The target was a HypC/HybG/HupF family hydrogenase formation chaperone from an Acidimicrobiia bacterium, possibly just one domain of it, and the binder was a nanobody.

Target sequence: MCIGVPGQIVSISEAHAIVDFNGTSRNVSLLTLPEALAGDWIIAHSGFAVKRISPEEATESIKYLVDALDGPDVGSNTEGSIV

Starting nanobody: QVQLQESGGGLVQAGGSLTLSCAVSGLTSSNYLIGWFRQAPGKEREFVAAIFSSDGGRYYTDSVKGRFTISRDNAKNTVFLQMNSLKPEDTAVYYCAADLHRYNPSTGSYYDETYWGQGTQVTVSS

Predicted structure:
Amino acid sequence: MCIGVPGQIVSISEAHAIVDFNGTSRNVSLLTLPEALAGDWIIAHSGFAVKRISPEEATESIKYLVDALDGPDVGSNTEGSIV
Amino acid sequence: QVQLQESGGGLVQAGGSLTLSCAVSGLTSSNYLIGWFRQAPGKEREFVAAIFSSDGGRYYTDSVKGRFTISRDNAKNTVFLQMNSLKPEDTAVYYCAADLHRYNPSTGSYYDETYWGQGTQVTVSS
Repeated sequence: MCIGVPGQIVSISEAHAIVDFNGTSRNVSLLTLPEALAGDWIIAHSGFAVKRISPEEATESIKYLVDALDGPDVGSNTEGSIV
Repeated sequence: QVQLQESGGGLVQAGGSLTLSCAVSGLTSSNYLIGWFRQAPGKEREFVAAIFSSDGGRYYTDSVKGRFTISRDNAKNTVFLQMNSLKPEDTAVYYCAADLHRYNPSTGSYYDETYWGQGTQVTVSS
């Protein structure tokens, strides 16, 4: 389904934030979360903040993403050794 | 230019229903949201619901989940907010908004252009 990406707000300017997504900073619209503050964790969808999450939820979400990246060598394409 | 026009607001008794409409024109981006926001007297404007252009995903604030449904017509000219089981605390001015998330190749950065409608009053009497 729609999988949002967790990030932590570094700074806010007007209705936008610089958000750190596991070491990569991006500009994210805060239109849906005008109450957000620097240091808050959020879920972003297509460059838009959609939900503020707790640090505990952020930790779990990051762990899920890390586990997905550490899965079997899908990027190495185990199937591709046949061709 | 992007234009947003709300309609459908009015007075309704608690438990009733209303449908808000937002006529949208002038969208020139492939990555945007269109959504509904509301502002009650003495309160800050809050997010209600949005549709994302990227995948048609829909998001709702918790207080309206199960009662409100956002939708869009096939021509993508109108966004609707179906409001059911209305409560007095839903009383507010409802705004349609579009936020275009754009890439500026000259700066290599993303930026947003946000457009707001004029608002339509929804009043829910007890």

The site on the target comprised strand residues His16, Asn27, Val28, Ser29, His45, Phe48 and Val50, with loop residues Leu31, Thr32, Ser46 and Gly47. Numbering runs sequentially along each chain, not by an antibody scheme. The structures and binding effects below, however plausible, were all predicted rather than measured. Each candidate was built from, and compared with, the best design up to that point, called the reference.

The first candidate, p.Asn31Arg/p.Leu33Ser/p.Thr114Gly, ranked worse than the starting nanobody. It put a positive charge and a small hydroxyl into CDR1 and removed a side chain from CDR3. Neither design could be placed reliably on the target, so contacts offered no explanation. The start remained the reference.

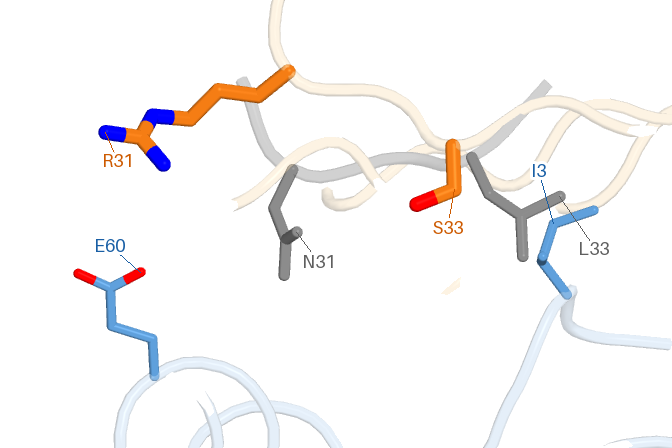
Edits p.Asn31Arg/p.Leu33Ser with target Ile3 and Glu60; in the close-ups, old side chains are gray, new ones orange and target residues blue. The close-ups each come from a single predicted structure, whose polar contacts are dashed; some don't hold up in repeat predictions, and the text doesn't count them.

With p.Asn31Tyr/p.Phe52Ile/p.Asp99Phe, the nanobody was expected to be a weaker binder. CDR1 and CDR3 each gained an aromatic ring while CDR2 lost one. The binding mode stayed uncertain, and the edits were dropped.

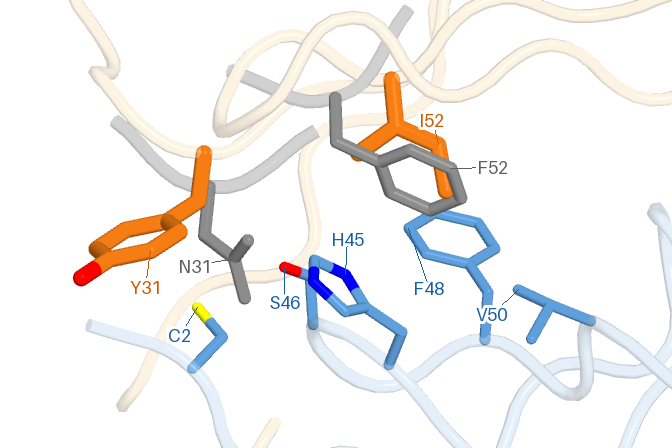
Edits p.Asn31Tyr/p.Phe52Ile with target His45, Ser46, Phe48 and Val50.

Candidate p.Tyr32Val/p.Asp99Tyr/p.Tyr110His was inferior by the score. It again replaced the acid at binder position 99 with a ring, and shrank two tyrosines. No dependable pose emerged to show which change mattered.

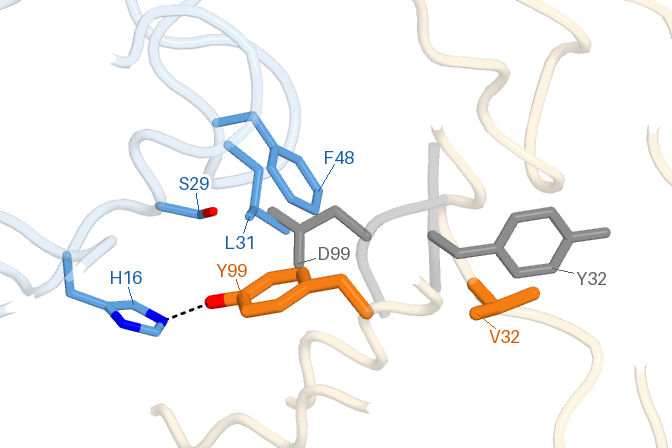
Edits p.Tyr32Val/p.Asp99Tyr with target Ser29, Leu31 and Phe48.

The combination p.Leu33Tyr/p.Phe52Ser/p.Tyr110Arg ranked worse. It enlarged a CDR1 side chain and traded rings in CDR2 and CDR3 for polar groups, but its position on the target was too doubtful to interpret.

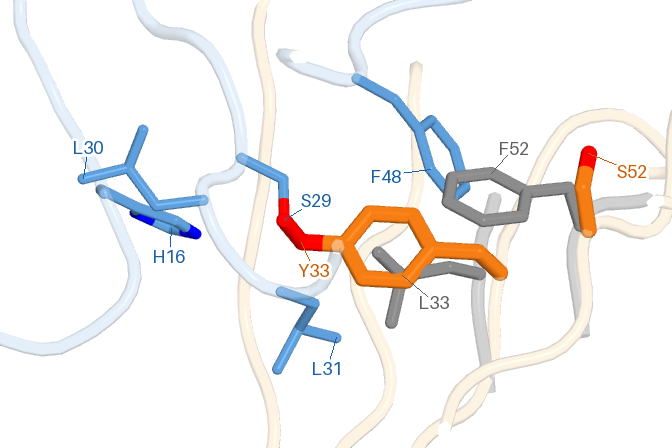
Edits p.Leu33Tyr/p.Phe52Ser with target Ser29, Leu31 and Phe48.

For p.Asn31Ile/p.Gly57Glu/p.Tyr110Ser, the ranking was essentially unchanged. A greasier CDR1, an extra acid in CDR2 and a smaller CDR3 side chain left the docking unresolved, and the start stayed in place.

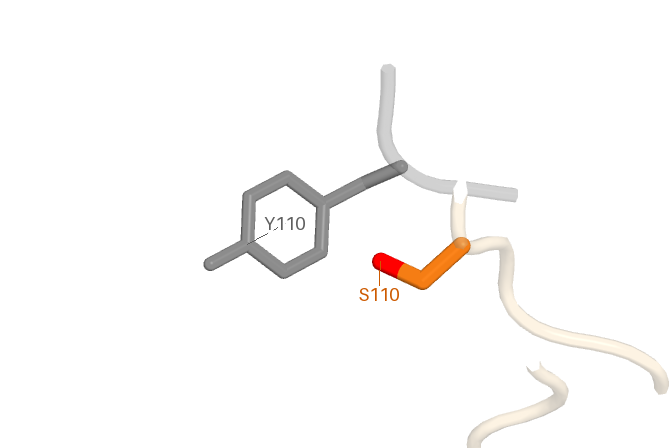
Edit p.Tyr110Ser, with no target residue near enough to be drawn.

Candidate p.Ser29Ala/p.Asp99Ile/p.Ser109Thr was predicted to stabilize the complex, and it became the reference. The nanobody now took up a defined pose, with Ile99 in CDR3 resting against target Leu31 and Phe48. Binder Ala29 and Thr109 made no lasting contact.

A branched hydrocarbon suits that nonpolar patch, where aspartate would have to shed water and gain little in return. This made Ile99 the likeliest contributor, though it was never tested alone. The earlier candidates with Phe or Tyr here had ranked worse, so shape may have mattered too, but both carried other edits.

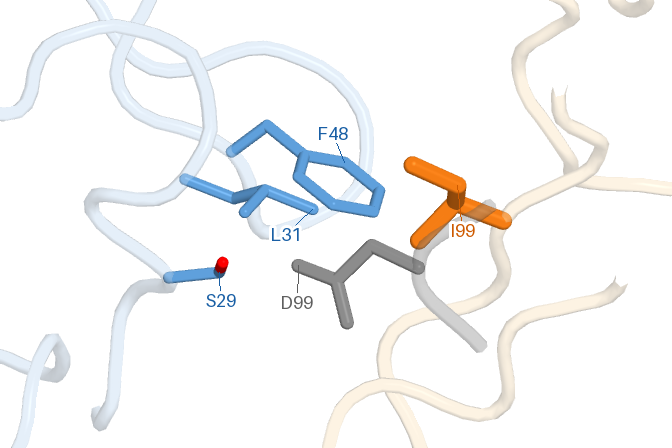
Edit p.Asp99Ile with target Ser29, Leu31 and Phe48.

In CDR2, p.Phe52Tyr/p.Ser54His/p.Asp55Tyr was expected to give a much weaker binder. In the reference, binder Phe52 lay against target His45, Ser46, Phe48 and Val50, while Asp55 packed and hydrogen-bonded with His45, and Ser54 grazed His45 and Ser46. The candidate no longer docked convincingly. Enlarging all three side chains may have crowded this surface, besides removing a carboxylate well suited to pairing with histidine.

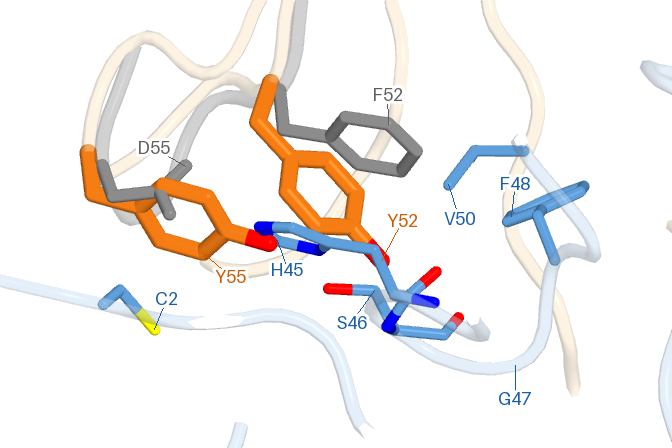
Edits p.Phe52Tyr/p.Asp55Tyr with target His45, Ser46, Phe48 and Val50.

The pair p.Ile34Leu/p.His101Arg ranked worse. Binder position 34 stayed off the target in both designs. His101 in CDR3 had hydrogen-bonded to target Asn27 and nestled against Asn27, Val28, Ser29, Gly47 and Phe48. Arg101 bonded to His16, Asn27 and the backbones of Asn27 and Gly47, but packed only with Val28, Ser29 and Phe48.

The added hydrogen bonds brought no net gain. Perhaps a compact ring fitted better than a long, flexible cation, or the edit at position 34 disturbed the loop's support. Neither edit was kept.

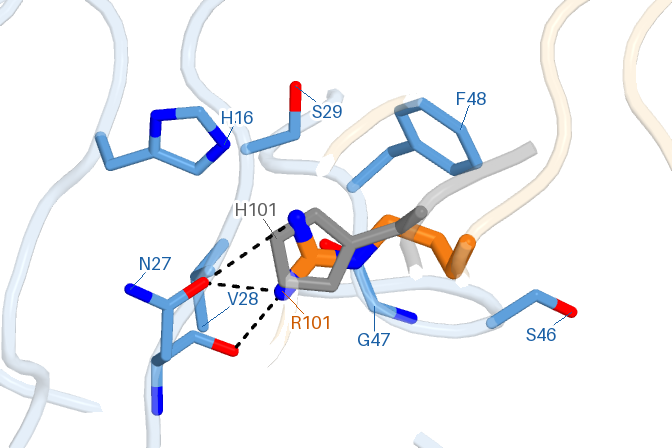
Edit p.His101Arg with target His16, Asn27, Val28, Ser29, Gly47 and Phe48.

Candidate p.Tyr111Ala/p.Asp112Asn was far inferior by the score and lost the defined pose. Binder Tyr111 had only brushed target His16, whereas Asp112 had hydrogen-bonded to target Ser29. A neutral amide generally accepts a bond from a hydroxyl less strongly than a carboxylate does, which could explain part of the loss. Removing the tyrosine might also have loosened CDR3.

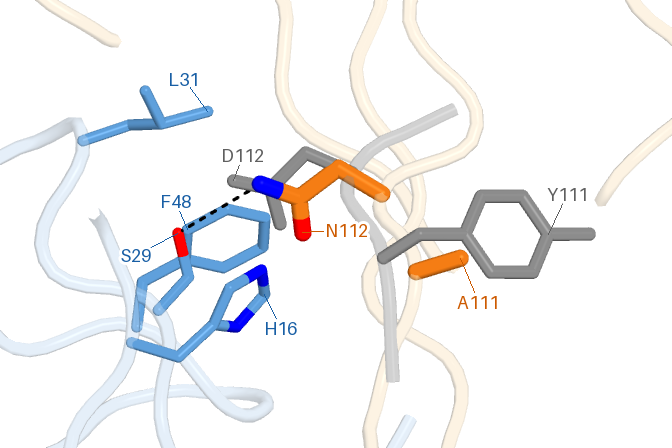
Edits p.Tyr111Ala/p.Asp112Asn with target His16, Ser29, Leu31 and Phe48.

With p.Asp55Val/p.His101Leu/p.Tyr111Thr, the complex was predicted to be greatly destabilized, and no reliable pose remained. Valine and leucine side chains cannot make the hydrogen bonds that binder Asp55 and His101 had formed with target His45 and Asn27. Losing both polar anchors was a plausible cause, although the light touch of Tyr111 on target His16 was altered as well.

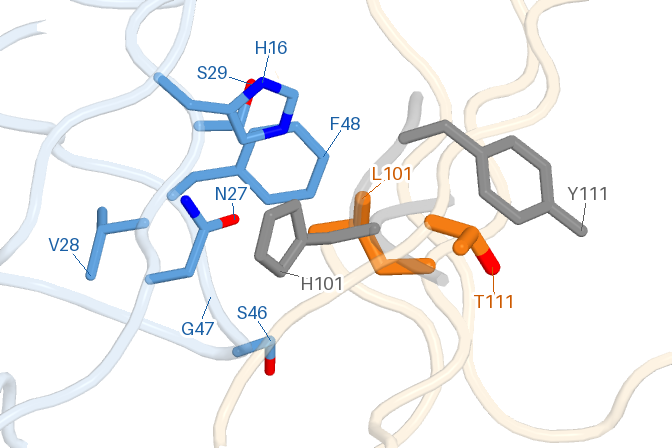
Edits p.His101Leu/p.Tyr111Thr with target His16, Asn27, Ser29 and Phe48.

The double edit p.Asp55Met/p.Tyr59Met ranked far worse, leaving the binding mode uncertain. Binder Tyr59 had leaned on target His45 and Val50, and Asp55 had bonded to that same histidine. Flexible methionines offer neither a flat ring nor a good hydrogen-bond acceptor, so CDR2 probably lost much of its hold around His45.

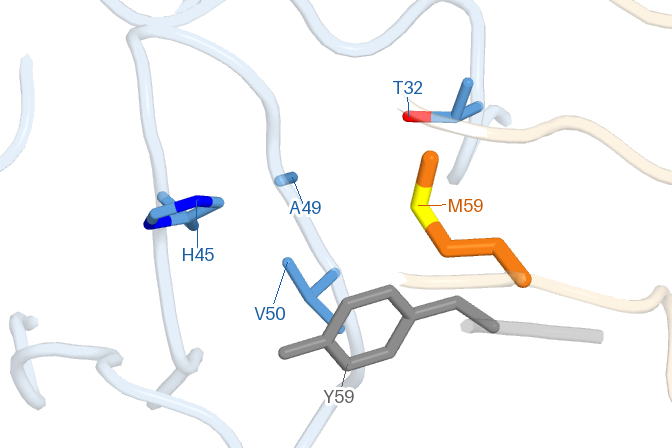
Edit p.Tyr59Met with target Thr32, His45 and Val50.

Candidate p.Leu33Met/p.Phe52His/p.Tyr111Lys was expected to be a far weaker binder, and it too could not be placed with confidence. Binder Leu33 and Phe52 had both pressed on target Phe48, with Phe52 also covering His45, Ser46 and Val50. A smaller, more polar histidine and a floppier methionine may have covered that patch poorly. The part played by lysine, where Tyr111 had skimmed target His16, could not be separated out.

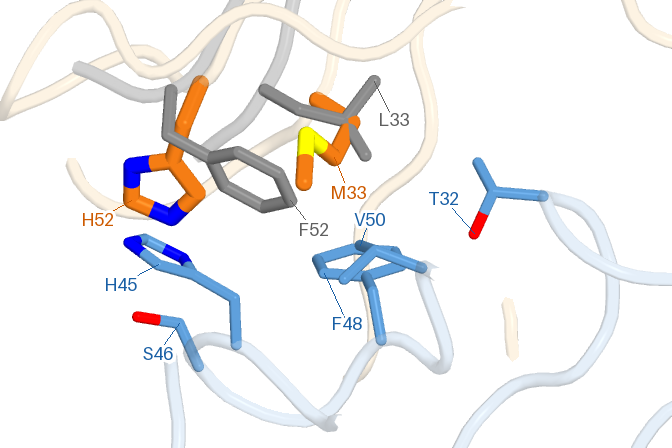
Edits p.Leu33Met/p.Phe52His with target His45, Ser46, Phe48 and Val50.

The edits p.Asn31Asp/p.Leu100Ile left the ranking about level. Binder Asp31 formed a hydrogen bond to target Ser46, which the asparagine had merely grazed, and Ile100 touched target Phe48 as lightly as leucine had. A bond at the edge of an interface competes with water, which may be why it yielded no clear benefit. The reference was retained.

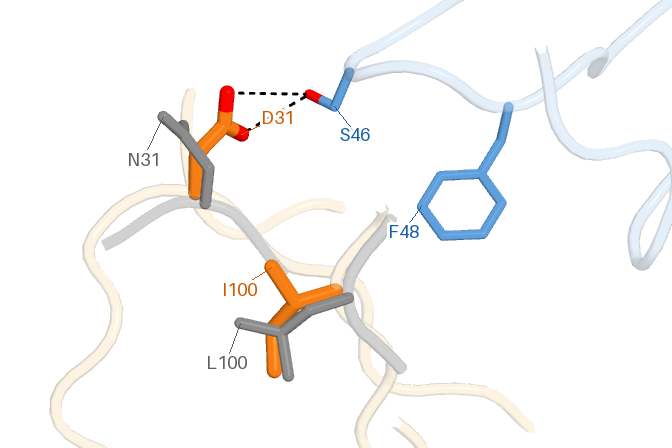
Edits p.Asn31Asp/p.Leu100Ile with target Ser46 and Phe48.

Candidate p.Asn31Asp/p.Leu100Arg was superior by the score, and both edits were carried forward. Binder Asp31 only skimmed target Ser46 this time, and Arg100, like the leucine before it, made just glancing contact with target Phe48.

This candidate differed from the previous one only at position 100, so arginine was favored over isoleucine there, at least alongside Asp31. The contacts did not show why. One possibility was that a charged side chain suited a partly exposed position better than a greasy one.

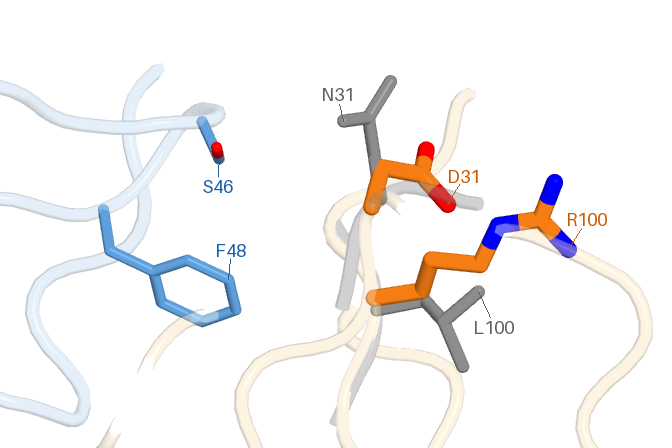
Edits p.Asn31Asp/p.Leu100Arg with target Ser46 and Phe48.

Against this new reference, p.Phe52Tyr/p.Tyr59Lys/p.Tyr111Ile ranked worse, and the pose shifted. Binder Tyr52 gained a hydrogen bond to target Thr32 and still packed on His45, Phe48 and Val50, but no longer on Ser46, which now bonded to binder Ser54. Lys59 bonded to the backbone of target Val50 but gave up the tyrosine's packing on His45 and Val50. Ile111 kept a faint contact with target His16.

The new polar bonds apparently did not repay the lost packing. Tyr52 was at least compatible with a defined pose here, suggesting that it had not caused the earlier CDR2 collapse by itself.

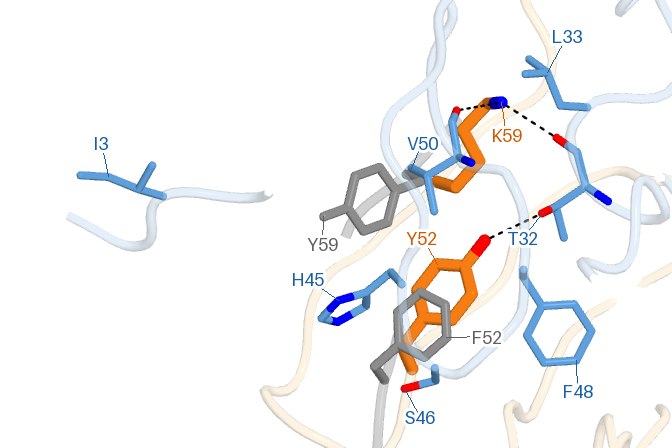
Edits p.Phe52Tyr/p.Tyr59Lys with target Thr32, His45, Ser46, Phe48 and Val50.

The set p.Leu33Ile/p.Ile99Arg/p.Tyr110Ser was predicted to destabilize the complex severely, and the docking became unreliable. Binder Ile99 had sat on target Leu31 and Phe48, Leu33 on Phe48, and Tyr110 on Asn27. A charge facing the nonpolar patch was a natural suspect, echoing the original Asp99. However, reshaping position 33 and removing the ring at 110 could also have contributed.

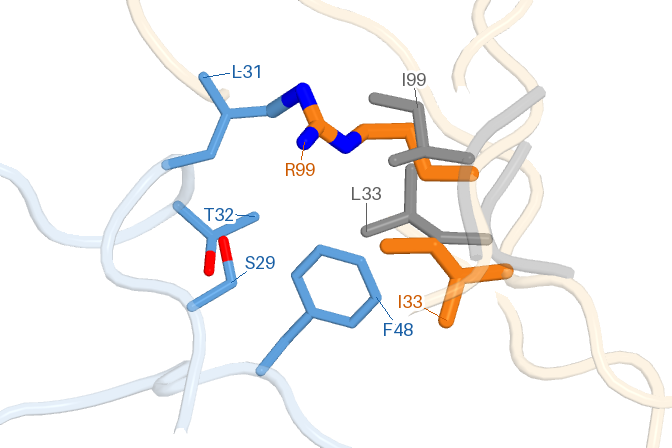
Edits p.Leu33Ile/p.Ile99Arg with target Ser29, Leu31, Thr32 and Phe48.

With p.Ser53Thr/p.Gly57Ala/p.Tyr110Trp, the nanobody was expected to be a stronger binder, and this became the reference. Binder Trp110 lay on target Asn27 as tyrosine had, Ala57 added a light touch on target His45, and Thr53, like serine, had no steady contact. The broader indole may have covered the flat asparagine amide better, and replacing glycine may have stiffened CDR2. No candidate separated these effects.

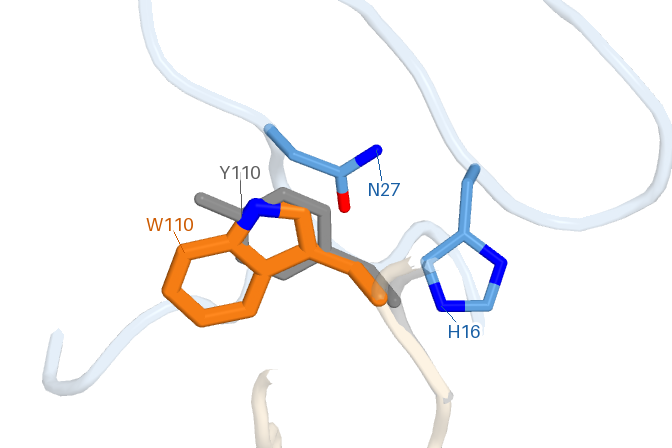
Edit p.Tyr110Trp with target His16 and Asn27.

Candidate p.Asp55Gly/p.Arg100Lys/p.Tyr111Val was inferior by the score, though it kept a defined pose. Binder Gly55 lost both the hydrogen bond and the packing that aspartate had made with target His45. Lys100 and Val111 stayed in marginal contact with target Phe48 and His16, respectively, and binder Asp112 newly packed on His16. The missing interaction with His45 was the most evident cost, in line with the other candidates that had replaced Asp55.

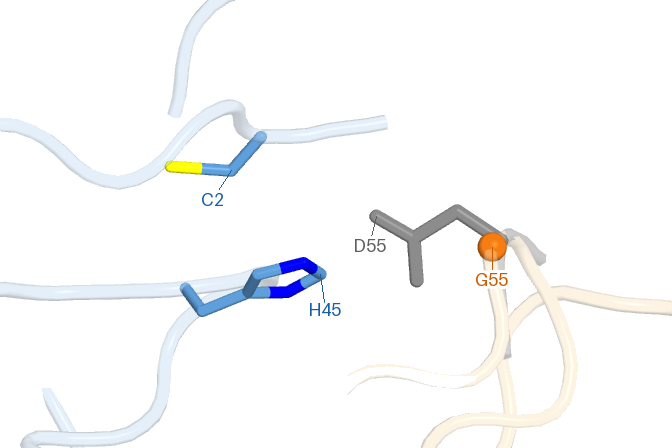
Edit p.Asp55Gly with target Cys2 and His45.

For p.Ser54Ala/p.Arg58Ala, predicted binding was about the same. Binder Ser54 had only grazed target His45 and Ser46, and alanine lost even that, while position 58 had no steady contact either way. Both side chains seemed dispensable, but the reference was not replaced.

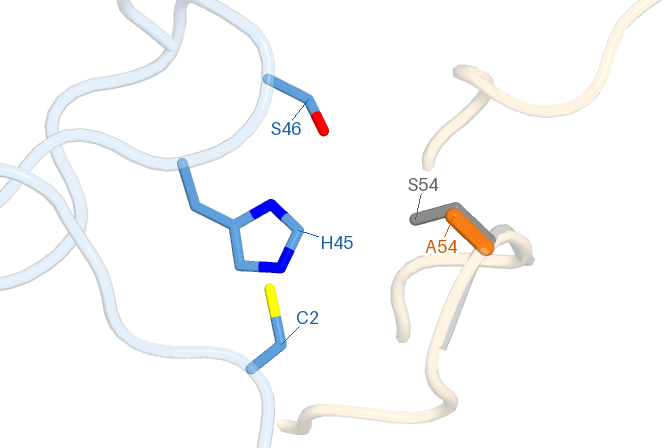
Edit p.Ser54Ala with target His45 and Ser46.

The best design overall therefore carried p.Ser29Ala/p.Asn31Asp/p.Ser53Thr/p.Gly57Ala/p.Asp99Ile/p.Leu100Arg/p.Ser109Thr/p.Tyr110Trp. It ranked far better than the start, although confidence in its modelled interface was only moderate.

Final nanobody: QVQLQESGGGLVQAGGSLTLSCAVSGLTASDYLIGWFRQAPGKEREFVAAIFTSDGARYYTDSVKGRFTISRDNAKNTVFLQMNSLKPEDTAVYYCAAIRHRYNPSTGTWYDETYWGQGTQVTVSS

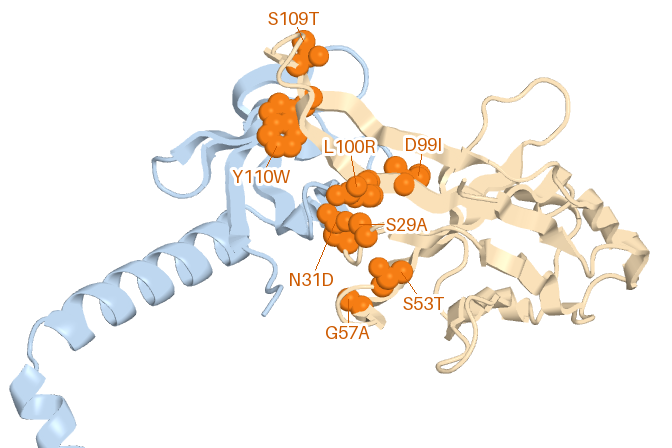
The whole final complex, with the target pale blue, the binder pale orange and side chains that differ from the start as orange spheres.

The predictions favored nonpolar cover for the target's Leu31, Phe48 and Val50. Binder Ile99 supplied a branched aliphatic side chain against Leu31 and Phe48, Leu33 also met Phe48, Phe52 spanned Phe48 and Val50, and Tyr59 lay on Val50. From the framework, Phe37 and Phe47 rested on target Leu31 and Thr32, respectively, though neither was varied.

Around that core, the favored designs had short polar partners: binder Asp55 for target His45, His101 for the side chain and backbone of Asn27, and Asp112 for Ser29. They also had a large ring at binder position 110 over target Asn27, and arginine rather than isoleucine at the peripheral position 100.

The changes to avoid, judged mostly from combined edits, were a charge at binder position 99, a smaller or more polar residue at 52, loss of the ring at 59, and replacement of Asp55, His101 or Asp112. Every candidate that altered Leu33 or Tyr111 also ranked worse, so both deserved caution. Extra hydrogen bonds were not favored when they came with a loss of packing.